# Designing a minibinder against the DjlA N-terminal domain-containing protein

A tyrosine, with its broad ring and hydrogen-bonding hydroxyl, stands out in the helical stretch near the target's C-terminus. The target is a co-chaperone DjlA N-terminal domain-containing protein from Bacillota, possibly just one domain of it, and the binder is a helical protein of 90 residues.

Target sequence: MFLSQLSEKEKNAFISLSVHVSNSNGIFAEEEKVMIQEYCKEMGIPFFDANNAISMDEVVDVFKASELQIKKIVLLETLGLVYSDGEFDSGEKSFINDYAKKIGLTDADVEKTTVAIKEYLDALKKVTEVIA

Starting design: SFEIQMLEKLFEKRKEAISKGEKDAEEFIKALAKSLKILKEILKIMGLDDEDFFEDIFDAYVRFTAKKFGVDPETVRKILRKLVEKLLSR

Computed backbone of the complex, before any changes:
């Protein structure tokens, strides 16, 4: 969907970013592993081994050169990954803020995207309430 | 996309509820239309409000709903489009 707009190079860098952010506090949750596998399936990337992730320096080089719209898509999807398990983690937030700064996004961009994701997830929870 | 994965989680919950009795797919589609309206507003705030992006999300919701309920995707599309347009016109 959004991720289909990434180039092949950007798709691989996004998966590597997802692995690094999920590992940023030393705890790689099983839900995050499942979500990353689903990202790979969506993007047509074959079986991904976390040990094959490219370095964060390489990830930054890719997305620093990307169009602003791609930077925002990747930020949205990365924050969605982190918040999807319902845990707020200051280590993951710090990691994402540092990454965003390195690629030319601001702390305000991260905060706006975080608010947006929380609002969307709340709307989806209301969908669940209609079903119940 | 986390948006798709969250939608999948919602459908798994609905699948369990349906096993207790049949529920109208139209009520589920009404709820999805509300979430799409909110998503559209969020995309505007983020500067990602491109018609192609919204239509990609919309199409994914149509295909997912049709697959999960075994309903003709064009029927889902017509209902969802009508509801979303009504909500966006408010």
């Amino acid at each position: 969907m959004f991720l289909s707009q990434l180039s092949e190079k950007e798709k691989n860098a996004f998966i590597s970013l997802s692995v690094h952010v999920s590992n940023s506090n030393g705890i790689f949750a099983e839900e995050e592993k499942v979500m990353i596998q689903e990202y790979c399936k969506e993007m047509g990337i074959p079986f991904f081994d976390a040990n094959n992730a490219i370095s964060m320096d390489e990830v930054v080089d890719v997305f620093k050169a990307s169009e602003l719209q791609i930077k925002k898509i990747v930020l949205l999807e990365t924050l969605g990954l982190v918040y999807s398990d319902g845990e707020f983690d200051s280590g993951e937030k710090s990691f994402i803020n540092d990454y965003a700064k390195k690629i030319g996004l601001t702390d305000a961009d991260v905060e706006k995207t975080t608010v947006a994701i929380k609002e969307y997830l709340d709307a989806l929870k209301k969908v669940t309430e209609v079903i119940a | 996309s986390f948006e798709i994965q969250m939608l999948e989680k919602l459908f798994e919950k609905r699948k369990e509820a349906i096993s207790k009795g049949e529920k109208d797919a139209e009520e589920f589609i009404k709820a999805l239309a509300k979430s799409l309206k909110i998503l559209k507003e969020i995309l505007k705030i983020m500067g990602l409000d491109d018609e192609d992006f919204f239509e990609d999300i919309f199409d994914a919701y149509v295909r997912f709903t049709a697959k999960k309920f075994g309903v003709d995707p064009e029927t889902v599309r017509k209902i969802l489009r009508k509801l979303v347009e009504k909500l966006l016109s408010r």

All structures and outcomes here are computed, so even a plausible effect on binding is only a prediction. Each trial mutates the baseline, meaning the best design so far, and is compared with it. The first baseline is the starting design, which has no reliably predicted placement on the target.

## Trial 1: Leu32 to Trp and Tyr61 to Leu

Changing the binder's Leu32 to Trp and Tyr61 to Leu is disfavored by the calculation. The pair adds a large ring to helix 2 and removes a ring and hydroxyl from helix 3. Neither design docks convincingly, so contacts cannot explain the result, and both mutations are dropped.

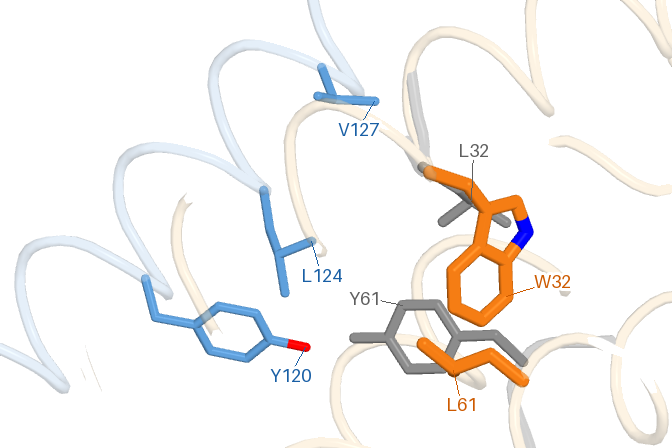
Leu32 to Trp and Tyr61 to Leu with target Tyr120, Leu124 and Val127, showing old side chains in gray, new ones in orange and target residues in blue. Throughout, dashed lines are the polar contacts of just the one model drawn; the text follows the consensus of the predictions, so the two can differ.

## Trial 2: Leu32 to Ile and Ile42 to Ala

With Leu32 to Ile and Ile42 to Ala, both in binder helix 2, the prediction stays about level. One moves a side-chain branch closer to the backbone, and the other leaves just a methyl group. The placement remains uncertain, and neither is kept.

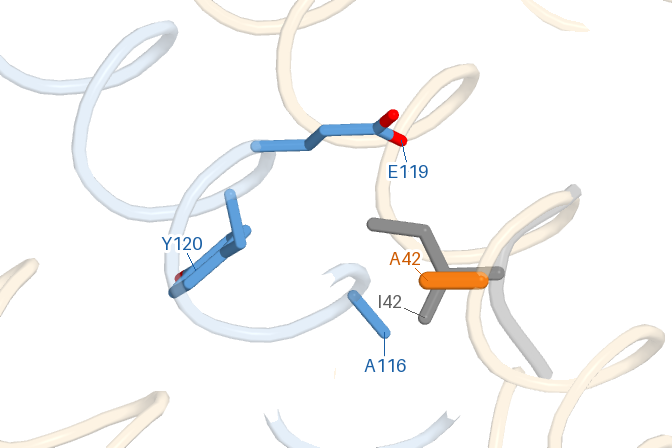
Ile42 to Ala, with target Ala116, Glu119 and Tyr120.

## Trial 3: Phe28 to Thr and Asp56 to Asn

Phe28 to Thr together with Asp56 to Asn makes little difference to the calculation. Binder helix 2 trades an aromatic ring for a small polar group, and helix 3 loses a negative charge. There is still no dependable interface to interpret, and the baseline stands.

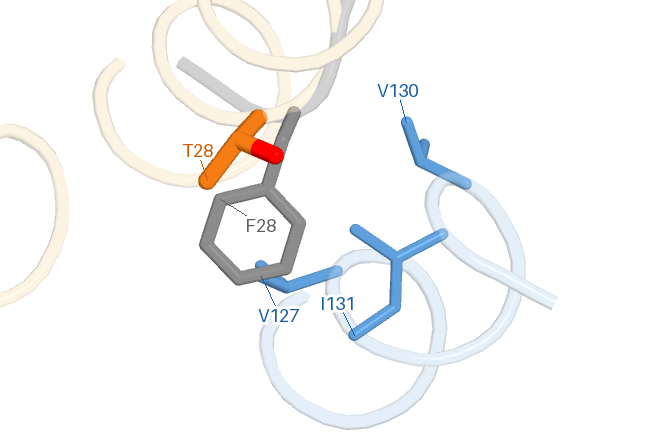
Phe28 to Thr, with the old binder laid onto the new pose, and target Val127, Val130 and Ile131.

## Trial 4: Leu32 to Arg and Ser35 to Gln

The binder carrying Leu32 to Arg and Ser35 to Gln comes out behind in the prediction. Both put long polar side chains on helix 2, which could be costly if they are buried. Without a trustworthy complex that remains a guess, and the pair is discarded.

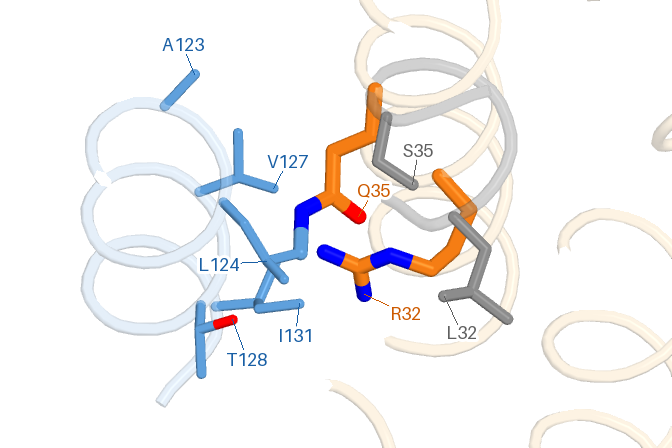
Leu32 to Arg and Ser35 to Gln, with target Ala123, Leu124, Val127, Thr128 and Ile131.

## Trial 5: Phe2 to Met and Phe28 to Met

The calculation disfavors changing binder Phe2 to Met and Phe28 to Met. Rigid rings in helices 1 and 2 become flexible chains that are still hydrophobic. The docking is too uncertain to show which change matters, and both phenylalanines stay.

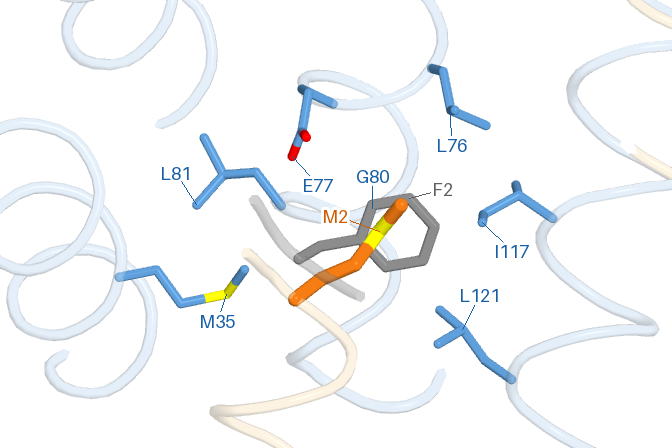
Phe2 to Met, with target residues including Leu76, Glu77, Gly80, Ile117 and Leu121.

## Trial 6: Ile42 to Val and Ile45 to Val

Ile42 to Val with Ile45 to Val comes out ahead in the prediction. The binder now takes up a credible position, with Val42 against target Ala116 and Val45 against target Lys112.

Each valine keeps isoleucine's branched, nonpolar character but is one carbon shorter, which may let helix 2 sit closer to the target helix. The two effects cannot be separated, and both valines enter the baseline.

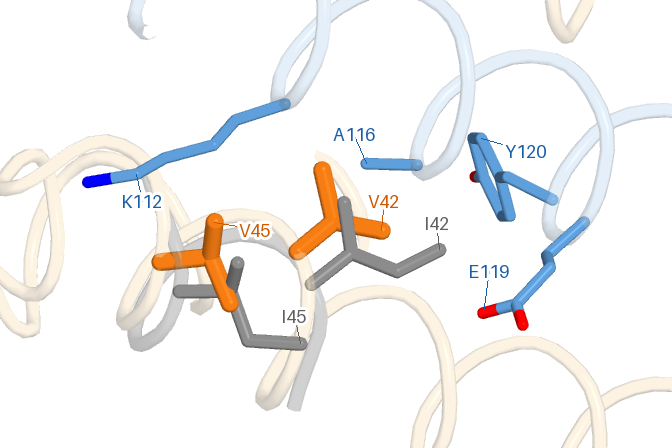
Ile42 to Val and Ile45 to Val, with target Lys112, Ala116, Glu119 and Tyr120.

## Trial 7: Leu39 to Gly

Leu39 to Gly, in binder helix 2, leaves the prediction essentially unchanged. The leucine rests on target Tyr120, whereas glycine hardly reaches it.

Binder Val42 picks up contact with that ring, and binder Phe2 meets target Leu76. Meanwhile, binder Arg14 loses its hydrogen bond to the backbone of target Thr128, and binder Ile18 leaves target Ile131. These shifts may cancel, and the mutation is not adopted here.

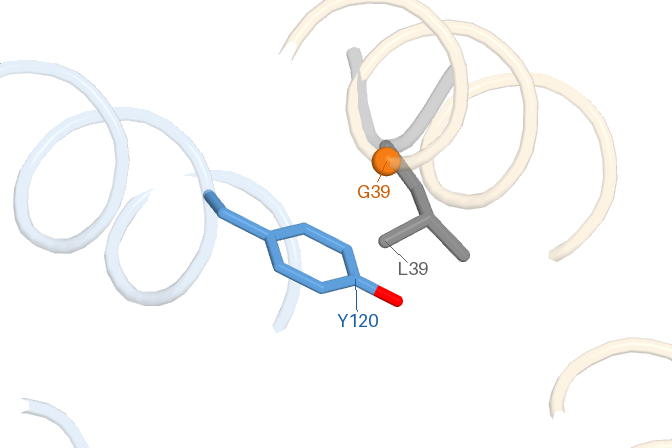
Leu39 to Gly, with target Tyr120.

## Trial 8: Leu39 to Ala and Ala60 to Met

The calculation is indifferent to Leu39 to Ala combined with Ala60 to Met. Binder position 39 still contacts target Tyr120, and position 60 in helix 3 still contacts target Met1, so neither size change finds a new partner.

Binder Glu3 also moves near the like-charged target Glu77, and binder Leu48 loses target Lys72. The baseline is retained.

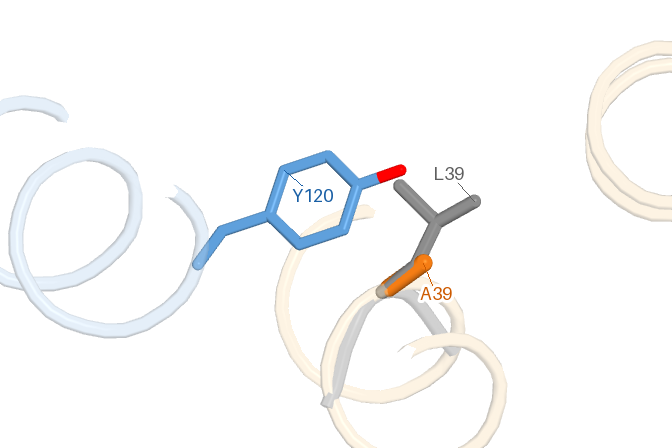
Leu39 to Ala, with target Tyr120.

## Trial 9: Glu3 to Ser and Ser35 to Asn

Glu3 to Ser with Ser35 to Asn comes out about even. Binder position 3, in helix 1, lies against target Tyr120 either way. Binder Ser35 only grazes target Tyr120, Ala123, Leu124 and Val127, while Asn35 hydrogen-bonds to Tyr120 and packs against it and Leu124.

The new bond brings no net gain, perhaps because others give way: binder Arg14 loses its bond to target Thr128, and binder Ile38 parts from target Glu119. Neither mutation is kept.

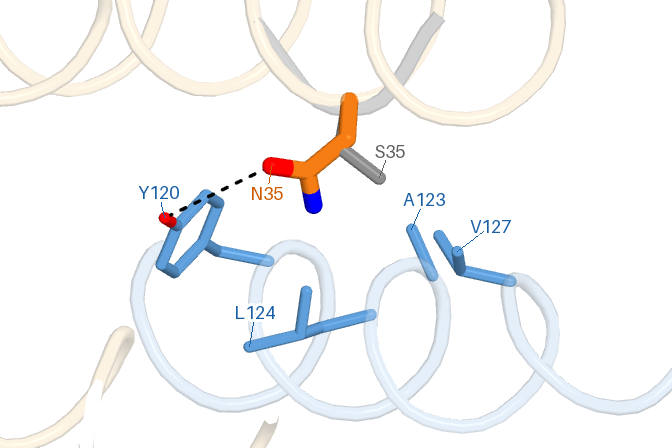
Ser35 to Asn, with target Tyr120, Ala123, Leu124 and Val127.

## Trial 10: Ile57 to Met

Changing Ile57 to Met in binder helix 3 has no clear effect on the prediction. Isoleucine packs against target Phe2, while the more flexible methionine only brushes target Met1 and Tyr120. The isoleucine's contact therefore seems dispensable, but the baseline stays as it is.

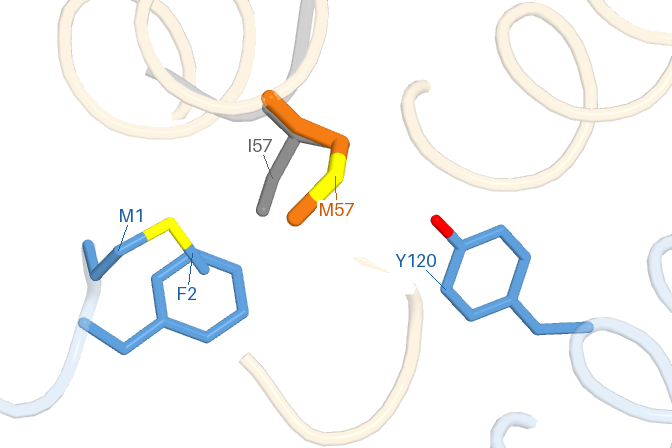
Ile57 to Met, with target Met1, Phe2 and Tyr120.

## Trial 11: Ser35 to Ala and Ile57 to Met

Ser35 to Ala combined with Ile57 to Met is favored by the calculation. Binder Ala35 settles against target Tyr120, which the serine only grazes, and Met57 trades the isoleucine's contact with target Phe2 for a light touch on that tyrosine. Binder Glu3 gains a hydrogen bond to Tyr120 and binder Tyr61 reaches target Leu124, although binder Arg14 and Ile18 lose hold of target Thr128 and Ile131.

Met57 alone is neutral on the same baseline, which points to Ala35, by itself or in combination. Alanine suits a helix and probably fits this nonpolar patch better than a hydroxyl does. Both mutations carry forward.

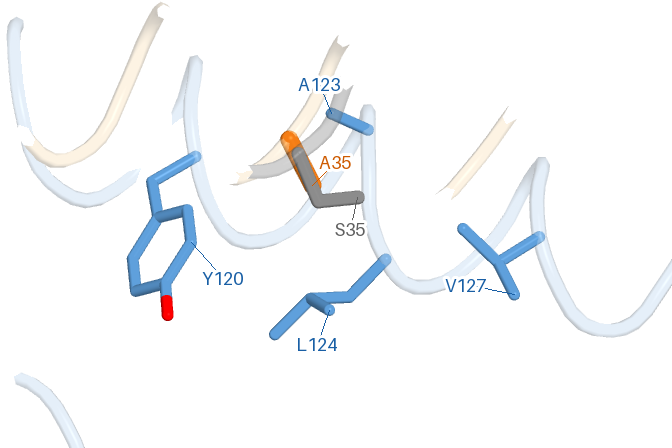
Ser35 to Ala, with target Tyr120, Ala123, Leu124 and Val127.

## Trial 12: Leu10 to Ala

The calculation favors Leu10 to Ala in binder helix 1. Leucine contacts target Thr128, and the smaller alanine keeps that contact while adding target Ile131. Binder Leu7 also comes to rest on target Val127.

Removing bulk apparently lets helix 1 lie closer to the target's C-terminal end. Ala10 joins the baseline.

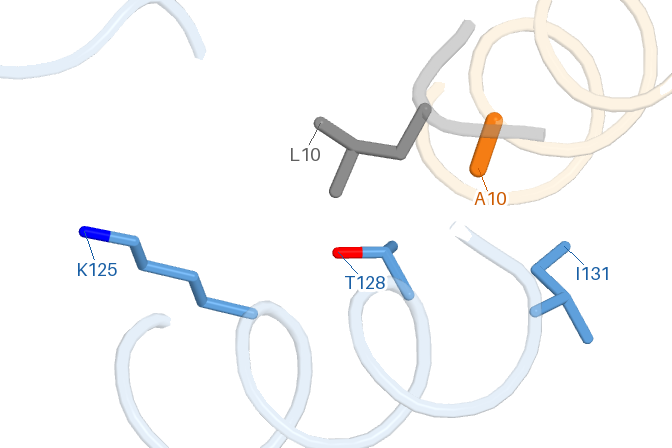
Leu10 to Ala, with target Lys125, Thr128 and Ile131.

## Trial 13: Ala35 to Ile

Ala35 to Ile comes out behind in the prediction. In the current baseline, binder Ala35 only skims target Tyr120, Ala123, Leu124 and Val127, and isoleucine presses against all of these except Ala123.

Its neighbors appear to pay for that. Binder Leu7 shifts from target Val127 to Leu124, binder Leu32 loses Val127, and binder Tyr61 loses Leu124. The branched side chain may act as a wedge between the helices, and alanine stays.

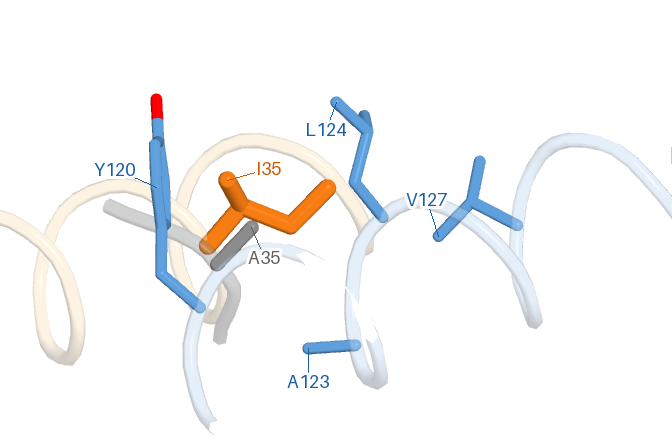
Ala35 to Ile, with target Tyr120, Ala123, Leu124 and Val127.

## Trial 14: Glu3 to Phe and Phe28 to Asn

Glu3 to Phe with Phe28 to Asn is strongly disfavored by the calculation. Binder Glu3 hydrogen-bonds to target Tyr120 and lies against it and Leu124. Phe3 instead packs among target Phe2, Leu76 and Tyr120, bonding to the tyrosine through its backbone. Binder Phe28 covers target Val127 and Ile131, whereas Asn28 scarcely reaches Val127.

The binder's N-terminus gains hydrogen bonds to target Glu77, but binder Met6, Leu7 and Ala10 lose target Leu124, Val127 and Thr128, respectively. Lost hydrophobic cover, a displaced helix 1 or both could be responsible. The pair is rejected.

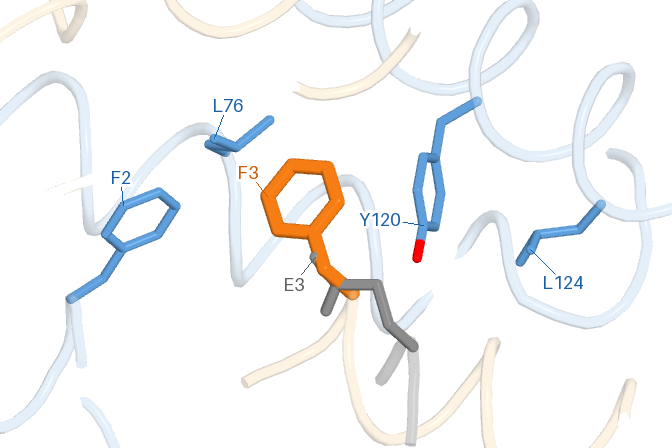
Glu3 to Phe, with target Phe2, Leu76, Tyr120 and Leu124.

## Trial 15: Leu39 to Gly and Asp56 to Ile

Together, Leu39 to Gly and Asp56 to Ile come out ahead in the prediction. Binder Gly39 again gives up most of the leucine's contact with target Tyr120. In helix 3, Asp56 hardly meets target Met1, while Ile56 packs against both Met1 and the target's Phe2.

Binder Glu3 and Ile4 also gather on target Met1. Binder Phe2 exchanges target Ile117 for Leu76, and binder Leu32 and Leu48 lose target Val127 and Ile73.

Replacing a charge with a hydrocarbon beside the target's nonpolar N-terminus is the likelier source of the gain. Gly39 alone is neutral on an earlier baseline, but Ile56 is untested alone. Both are kept.

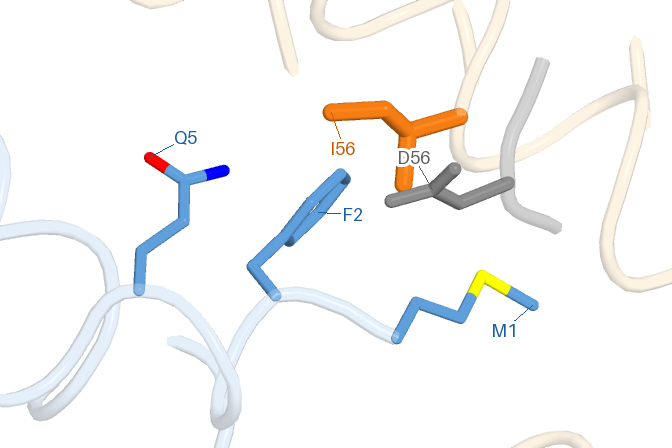
Asp56 to Ile, with target Met1, Phe2 and Gln5.

## Trial 16: Ile38 to Ala

Ile38 to Ala, in binder helix 2, comes out far behind in the prediction. Isoleucine spans target Glu119 and Tyr120, but alanine keeps only the tyrosine, and the whole binder shifts.

New contacts form, including binder Ala31 with target Lys126 and binder Val42 with target Leu76. However, binder Phe2 loses target Leu76 and Glu77, and binder Ser1 loses its backbone hydrogen bond to target Glu42. The isoleucine's bulk seems to hold the binder in register, and it is retained.

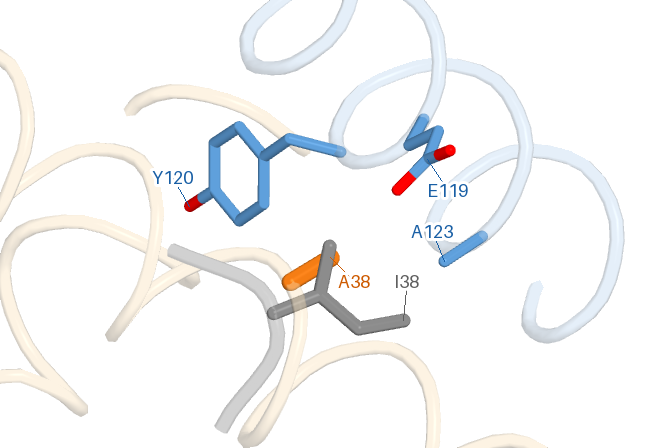
Ile38 to Ala, with target Glu119, Tyr120 and Ala123.

## The final design

The best design is the one from trial 15. It carries Leu10 to Ala, Ser35 to Ala, Leu39 to Gly, Ile42 to Val, Ile45 to Val, Asp56 to Ile and Ile57 to Met. It comes out far ahead of the start in the prediction, with a confidently modelled interface.

Final sequence: SFEIQMLEKAFEKRKEAISKGEKDAEEFIKALAKALKIGKEVLKVMGLDDEDFFEIMFDAYVRFTAKKFGVDPETVRKILRKLVEKLLSR

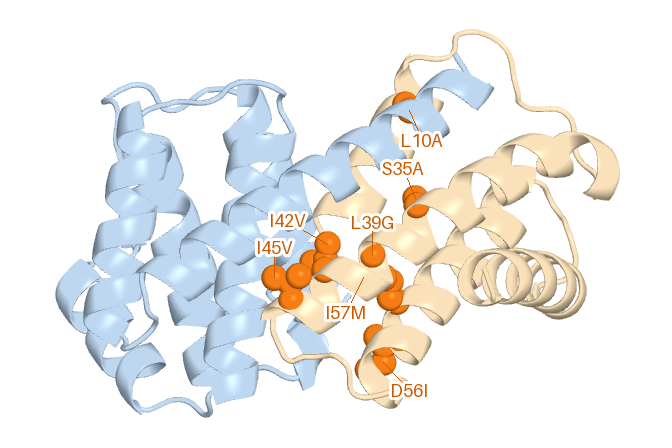
The whole final complex, with the target in pale blue, the binder in pale orange and side chains that differ from the start as orange spheres.

## What this target wants from a binder

The predictions favor a largely nonpolar surface built around target Tyr120. Binder Phe2, Ile38, Val42 and Met57 pack against it, and Glu3 and Tyr61 supply hydrogen bonds. Binder Phe2 also reaches target Leu76, Glu77, Gly80 and Leu121, though its need for a ring is not tested alone.

Along the target helix from Lys112 to Ile131, the calculation prefers compact side chains at several close approaches: alanine at binder positions 10 and 35, and the valine pair at 42 and 45. Position 39 tolerates leucine, alanine or glycine. Position 38 appears to need hydrophobic bulk, and the favored designs keep Phe28 over target Val127 and Ile131. The target's Met1 and Phe2 form another nonpolar patch, covered by binder Phe53, Ile56 and Met57.

The predictions argue against isoleucine at binder position 35, alanine at 38, and phenylalanine at 3 paired with asparagine at 28. An extra contact or hydrogen bond seems worth having only when the neighboring side chains can stay seated.